The target is N-(5'-phosphoribosyl)anthranilate isomerase from Bacteroidota.

Target sequence: MKIKVCGITTVEQLQTLQELGVDYAGMIFYDKSKRFAGDKLEDERPLVNALDIARVGVFVNTEMDVVQKAIQDYSLTAVQLHGDETDAFCLDLMDKVQVIKVFRVAGQKDIDGLVAPFQEVCHYFLFDTDTAAYGGSGQQFDWRVLECAGINKPFFLSGGIGLEDVEKLKTFHHPYLYAVDVNSRFEIAPGIKDMNKVAHFIKQLNA

Starting minibinder sequence: RRRELTPEELAEVERQVDALFAAQWPELVEEFNVAFPKLMRRQGIDPDGEEGQRQYAAASHPLAQQHQIVLRRELRRQAQ

Folding the sequences together gives this model.
Amino acid sequence: MKIKVCGITTVEQLQTLQELGVDYAGMIFYDKSKRFAGDKLEDERPLVNALDIARVGVFVNTEMDVVQKAIQDYSLTAVQLHGDETDAFCLDLMDKVQVIKVFRVAGQKDIDGLVAPFQEVCHYFLFDTDTAAYGGSGQQFDWRVLECAGINKPFFLSGGIGLEDVEKLKTFHHPYLYAVDVNSRFEIAPGIKDMNKVAHFIKQLNA
Amino acid sequence: RRRELTPEELAEVERQVDALFAAQWPELVEEFNVAFPKLMRRQGIDPDGEEGQRQYAAASHPLAQQHQIVLRRELRRQAQ
Repeated sequence: MKIKVCGITTVEQLQTLQELGVDYAGMIFYDKSKRFAGDKLEDERPLVNALDIARVGVFVNTEMDVVQKAIQDYSLTAVQLHGDETDAFCLDLMDKVQVIKVFRVAGQKDIDGLVAPFQEVCHYFLFDTDTAAYGGSGQQFDWRVLECAGINKPFFLSGGIGLEDVEKLKTFHHPYLYAVDVNSRFEIAPGIKDMNKVAHFIKQLNA
Repeated sequence: RRRELTPEELAEVERQVDALFAAQWPELVEEFNVAFPKLMRRQGIDPDGEEGQRQYAAASHPLAQQHQIVLRRELRRQAQ
């Protein structure tokens, strides 16, 4: 299982994630995010691009020209389309970069219908299991919903994942589970990762 | 974009990569040379010392390689 750490805002954090053996670093290019990477990394792009860690650019309903410029500016391995991007938008990126299409699955009953238009226009799905948007109930998404769906594309599992979920992750045996994606539960503050906690998660997940 | 390029097309792509890299690299490395000492000092490392020079060498080579990879990928796509 691969590990992605999202919400990275500094070169120092990218360096540390690379040293820890993290597979993907997520950089958010949505300027309303508390974890917006654009302003913080713009003057340091050559330093970012000198790192070997695979970089994923995260976008929300961003214009194609802006996405493509970011792919080149940051030598992105993948783009994560976290908005309402269409299948046609995804298709236009398929020959330039790996494409991750995000689906918010909390409150969804028909996962198969949700993903169907995107089966041939992205390389990975990402299932955002965060439930906060549904009245702030705090109930954890039941990952068995993904087991019941006919998912046959590699996917990232995301949404409120923390250290307490390690054993659950190790027992979740979906044949297409490609990676786990973590963010806010591994922070000291928005955009500032707790690297000791990240290191602990990697160690426990690999144990 | 499943079409394979001929040997002549691949050779042309490599010439184009070399030409674009040669044109773009001086500015890219200059930007790196402005930013890198700032990063070292922010980390408490003398950029002119042994550790600073070791980190410079470790970072500048991947920077060049990754830029060439990006150019090659785009130029191959255009040749299809």

Every structure and binding verdict here is a computed prediction, not a measurement.

Say we engineer p.Phe36Val into the binder's first helix. Is the prediction a gain, a loss or no real change in binding?

Result: A loss. Phe36 rests against the target's Leu47, whereas the valine mutant finds no reliable docking position. The short, branched side chain probably cannot fill the space the ring leaves. The starting design remains the incumbent, our best so far.

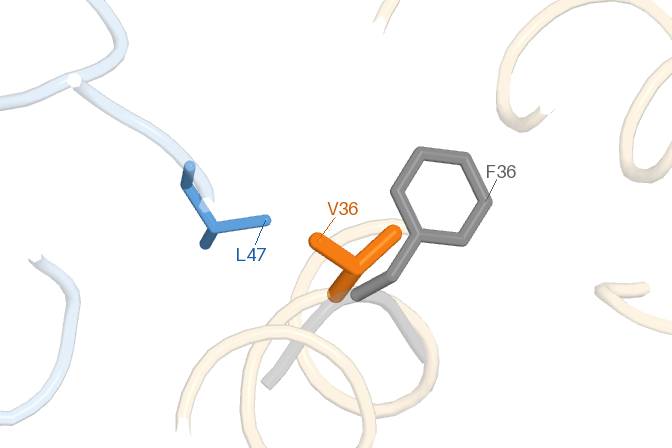
The p.Phe36Val mutant overlaid on the incumbent's pose, with the old side chain gray, the new one orange and target Leu47 blue. These views use one predicted model apiece and draw its polar contacts as dashes; the text follows the consensus of the predictions, so the two can differ.

Is the p.Glu31Phe mutant predicted to retain less affinity than the incumbent?

Result: Yes, it retains less. Glu31, in the first helix, only grazes target Arg45 and Pro46, yet with phenylalanine the binder cannot be placed confidently. A rigid, bulky ring may fit poorly at this edge, though such faint contacts leave the cause open.

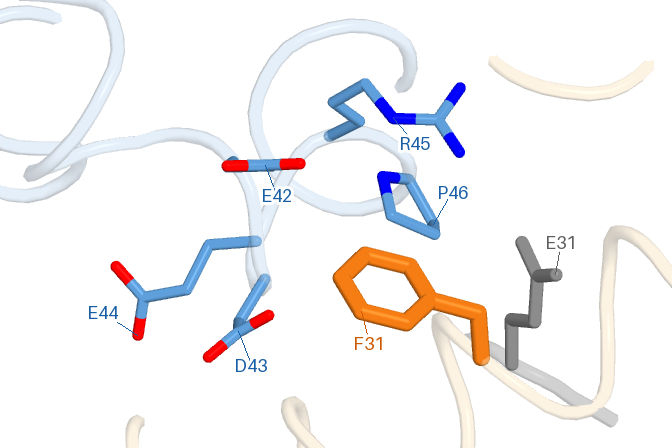
The p.Glu31Phe mutant on the incumbent's pose, near target Glu44, Arg45 and Pro46.

Is predicted binding gained or reduced with p.Pro62Gly?

Result: Gained, by a wide margin. Pro62, in the second helix, brushes target Asn49, Ala50 and Asp52; glycine brushes only Ala50. Elsewhere, binder Gln66 gains a hydrogen bond to target Asp52, while binder Arg77 stops packing against target Lys96. Since glycine adds no contact itself, removing proline's backbone constraint may let the helix settle better. This mutant becomes the incumbent.

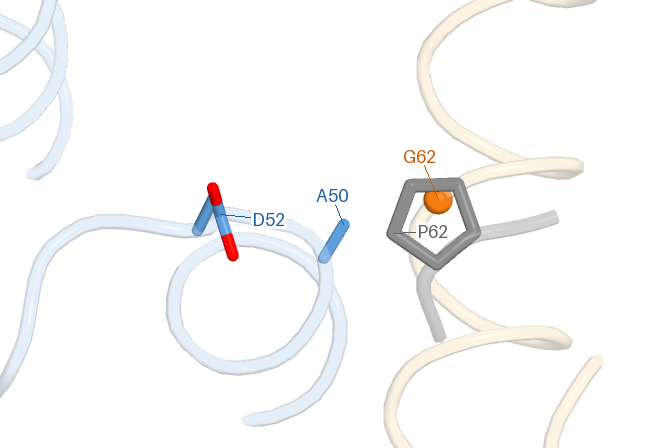
The p.Pro62Gly mutation beside target Ala50 and Asp52.

Would you expect p.Arg77Asn to make the binder stick better?

Result: No, predicted binding stays roughly where it was. Near the end of the second helix, Arg77 skims target Asp95. Asparagine hydrogen-bonds to that residue's backbone, and binder Arg73 to the backbone of target Leu76. These bonds may merely replace bonds to water. The mutation is not kept.

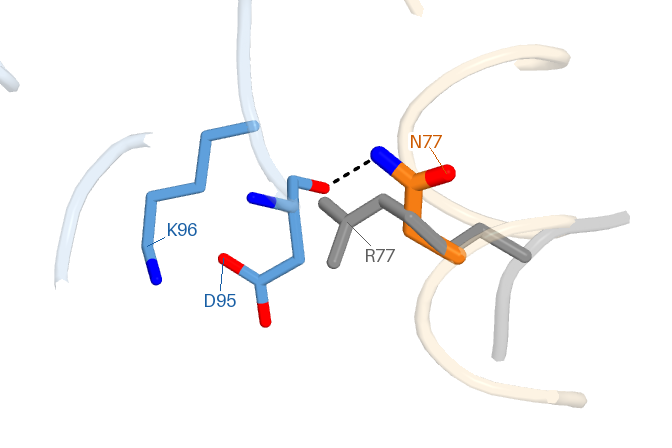
The p.Arg77Asn mutation with target Asp95 and Lys96.

Suppose we introduce p.Ala59Leu. Gain, loss or no real change in modeled binding?

Result: A large gain. Ala59, in the second helix, hardly reaches target Ala50, while leucine packs against it. The longer hydrophobic side chain likely fills a gap and buries more nonpolar surface. It joins p.Pro62Gly in the incumbent.

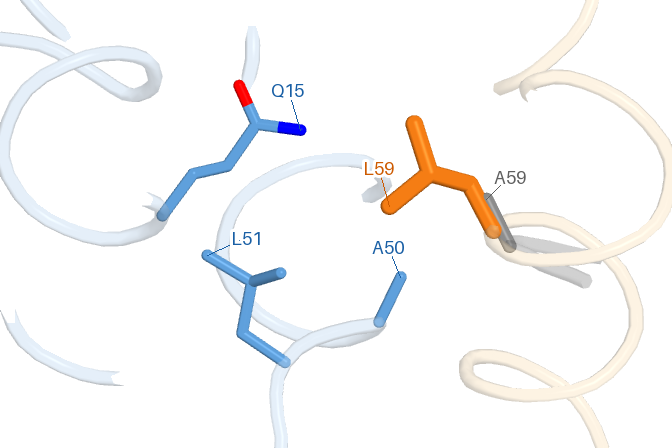
The p.Ala59Leu mutation with target Gln15, Ala50 and Leu51.

Does the p.Leu39Arg mutant have less predicted affinity than the incumbent?

Result: Yes, far less. Leu39, in the first helix, nestles against target Val11, Glu12 and Leu47. With arginine, the binder docks differently, and the new side chain hydrogen-bonds to the backbone of target Asp95. The original, largely hydrophobic site probably cannot accommodate a long, charged group. Leu39 stays.

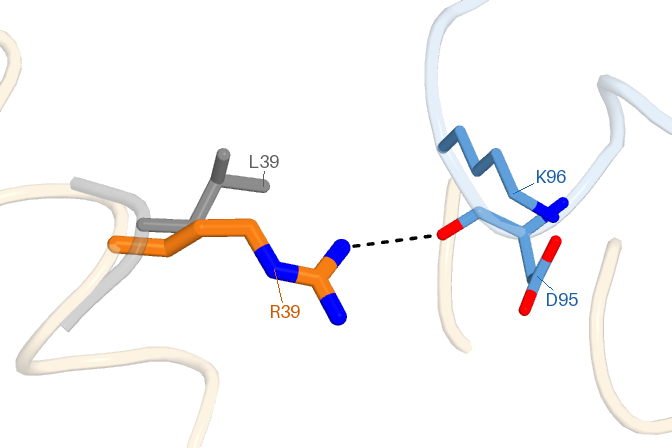
The p.Leu39Arg mutation near target Asp95 and Lys96, with the old binder overlaid on the new pose.

Is computed binding gained or reduced with p.Arg42Asn and p.Arg77Asn together?

Result: Sharply reduced. Arg42, in the first helix, forms salt bridges with target Glu12 and Glu44; asparagine manages only a hydrogen bond to Glu12. Binder position 77 also loses the hydrogen bond it makes in this incumbent to the backbone of target Asp95. Because p.Arg77Asn alone was neutral in an earlier background, the lost salt bridges are the likelier cause. Neither mutation is kept.

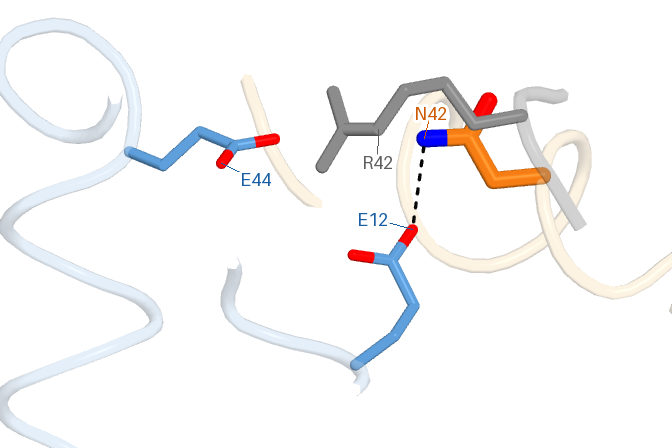
The p.Arg42Asn mutation with target Glu12 and Glu44.

What is your view: does p.Arg73Asn improve the binder's predicted grip?

Result: No, it stays about the same. Neither arginine nor asparagine makes a lasting target contact from this second-helix position. Binder Leu59 loses its packing against target Ala50, and binder Gln66 its hydrogen bond to target Asp52; the contacts do not explain why this costs so little. The incumbent stands.

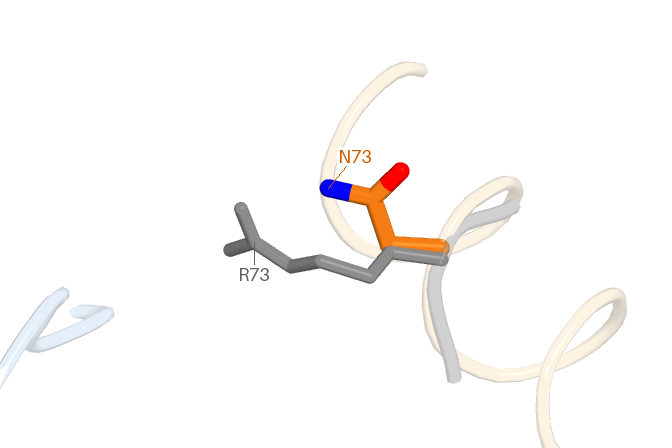
The p.Arg73Asn mutation, with no target residue close enough to draw.

Say we combine p.Val70Asp with p.Arg73Asn. Gain, loss or no real change in predicted binding?

Result: A gain. Val70, in the second helix, only grazes target Ser75, whereas aspartate hydrogen-bonds to it. Binder position 73 still has no steady partner. Binder Gln55 gains a hydrogen bond to target Gln15, binder Leu59 packs against target Leu51, and binder Gln66 trades its bond to target Asp52 for packing against Ser75.

Since p.Arg73Asn alone changes little, the aspartate probably drives the gain by giving the serine a polar partner, though it is never tested alone. Both mutations enter the incumbent.

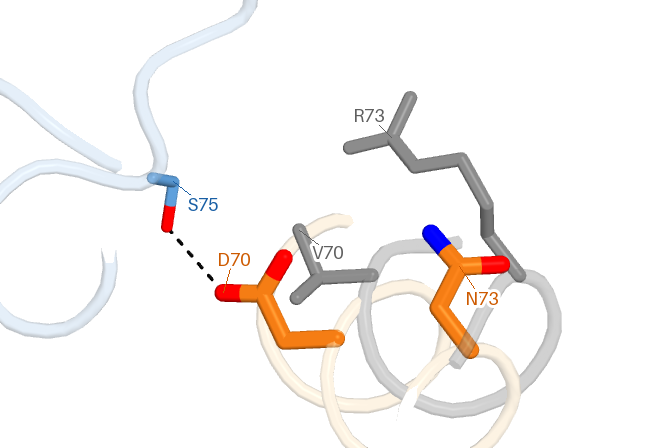
The p.Val70Asp and p.Arg73Asn mutations, with target Ser75.

Is the p.Arg42Pro mutant expected to retain less affinity than the incumbent?

Result: Yes, much less. Arg42 pairs with target Glu12 and Glu44, and the proline mutant has no dependable bound arrangement. Proline removes the positive charge and may also distort the first helix. Arg42 stays.

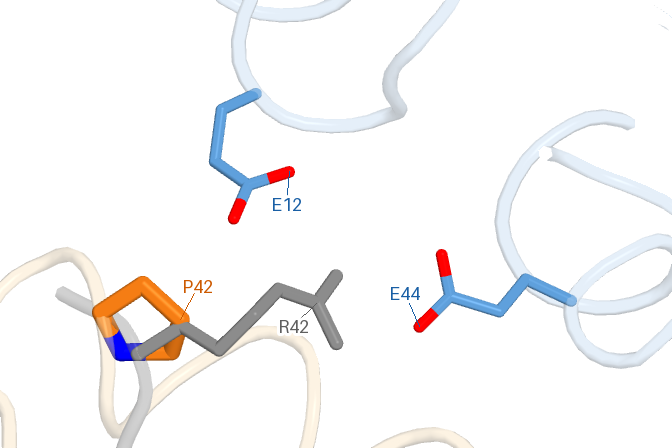
The p.Arg42Pro mutant on the incumbent's pose, beside target Glu12 and Glu44.

Is modeled binding gained or reduced with p.Gln43Met?

Result: Neither; it is essentially unchanged. Gln43, in the first helix, lies against target Glu12 and hydrogen-bonds to target Gln15. Methionine packs against both, so the added packing plausibly offsets the lost bond. The incumbent keeps glutamine.

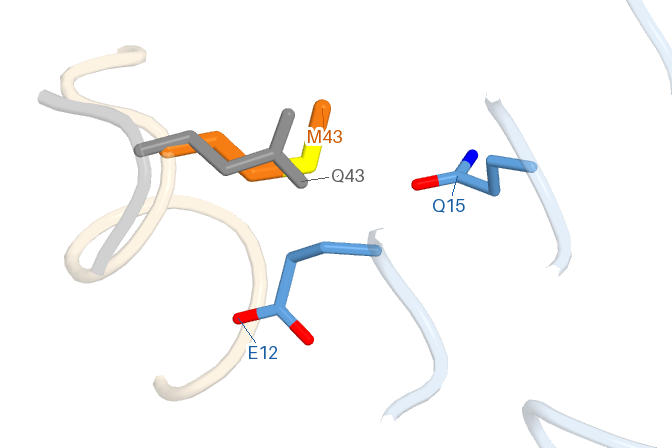
The p.Gln43Met mutation with target Glu12 and Gln15.

Do you think p.Phe36Met plus p.Leu39Asn makes the binder stick better?

Result: No, predicted binding is far worse. Phe36 and Leu39 both cover target Leu47, with Leu39 also reaching target Val11 and Glu12. The double mutant's placement is uncertain. Losing a ring and adding a polar amide probably disrupts this hydrophobic cluster, but the two effects cannot be separated. Both mutations are dropped.

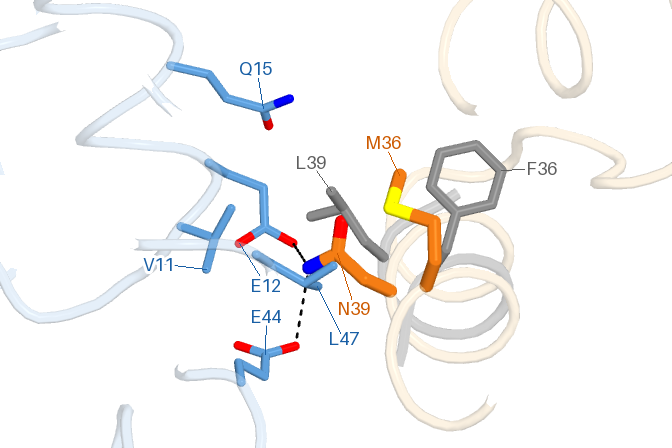
The p.Phe36Met and p.Leu39Asn mutations near target Val11, Glu12 and Leu47.

Suppose we build in p.Arg77Ile. Gain, loss or no real change in computed binding?

Result: No real change. In this incumbent Arg77 leans on target Lys96, while isoleucine just brushes target Asp95. Together with the asparagine mutant, this suggests the position contributes little. Arginine remains.

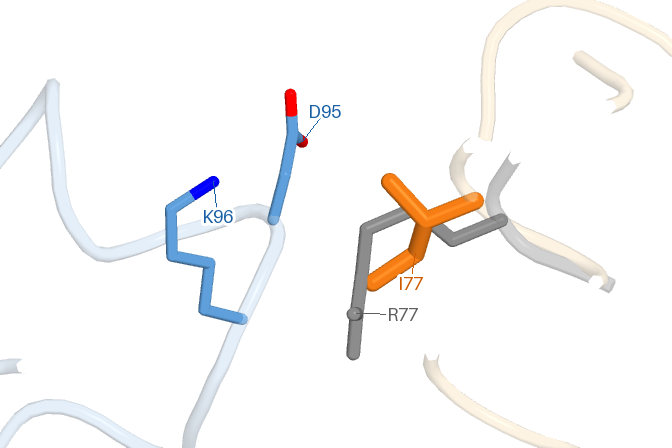
The p.Arg77Ile mutation with target Asp95 and Lys96.

Does the p.Arg2His mutant hold less predicted affinity than the incumbent?

Result: No, it holds about the same. Position 2 sits in the binder's N-terminal loop, and either side chain makes only glancing contact with target Asp95, so there is presumably little to lose. The incumbent is unchanged.

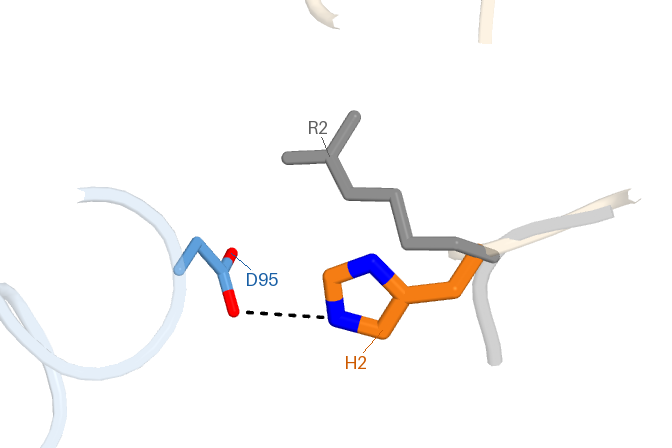
The p.Arg2His mutation near target Asp95.

Is predicted binding gained or reduced with p.Glu31Met?

Result: Neither; it stays about level. Glu31 skims target Arg45 and Pro46, and methionine packs against Pro46 without a clear benefit. Its flexibility may explain why it is tolerated where phenylalanine, in the starting design, is not. The mutation is not kept.

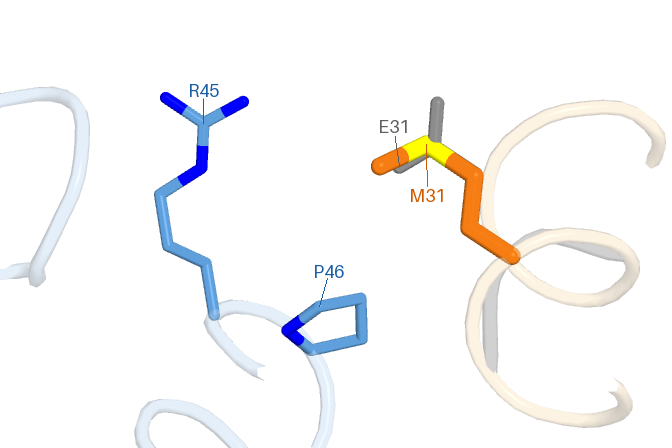
The p.Glu31Met mutation with target Arg45 and Pro46.

The best design of the series carries p.Ala59Leu, p.Pro62Gly, p.Val70Asp and p.Arg73Asn. It has a confidently modeled interface and is predicted to bind far better than the start.

Final sequence: RRRELTPEELAEVERQVDALFAAQWPELVEEFNVAFPKLMRRQGIDPDGEEGQRQYAALSHGLAQQHQIDLRNELRRQAQ

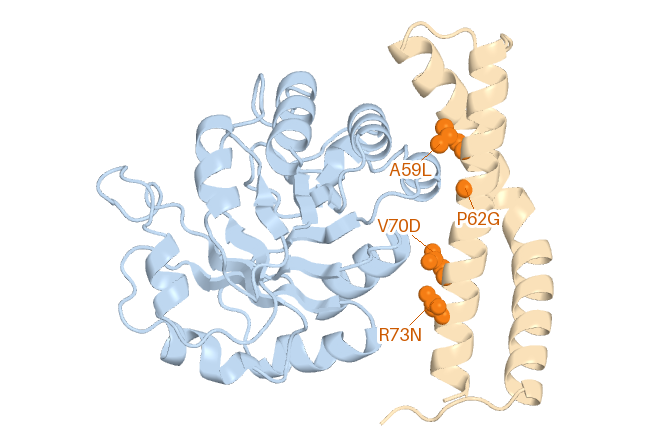
The final complex, with the target pale blue, the binder pale orange and side chains that differ from the start as orange spheres.

So what does this target want? On the binder's first helix, the predictions favor large hydrophobic side chains at Phe36 and Leu39, which join Phe32 and Ala35 around target Leu47. Beside them, they favor a long, positively charged residue at 42 to pair with target Glu12 and Glu44.

On the second helix, they favor leucine over alanine at 59, against target Ala50 and Leu51, and glycine over proline at 62. They probably also favor a hydrogen-bond acceptor such as aspartate at 70, facing target Ser75. Binder positions 2, 43, 73 and 77 tolerate the single substitutions tried.

The predictions argue against shrinking the binder's Phe36, putting charge or probably other polar groups at 39, removing the charge at 42, or placing a bulky ring at 31.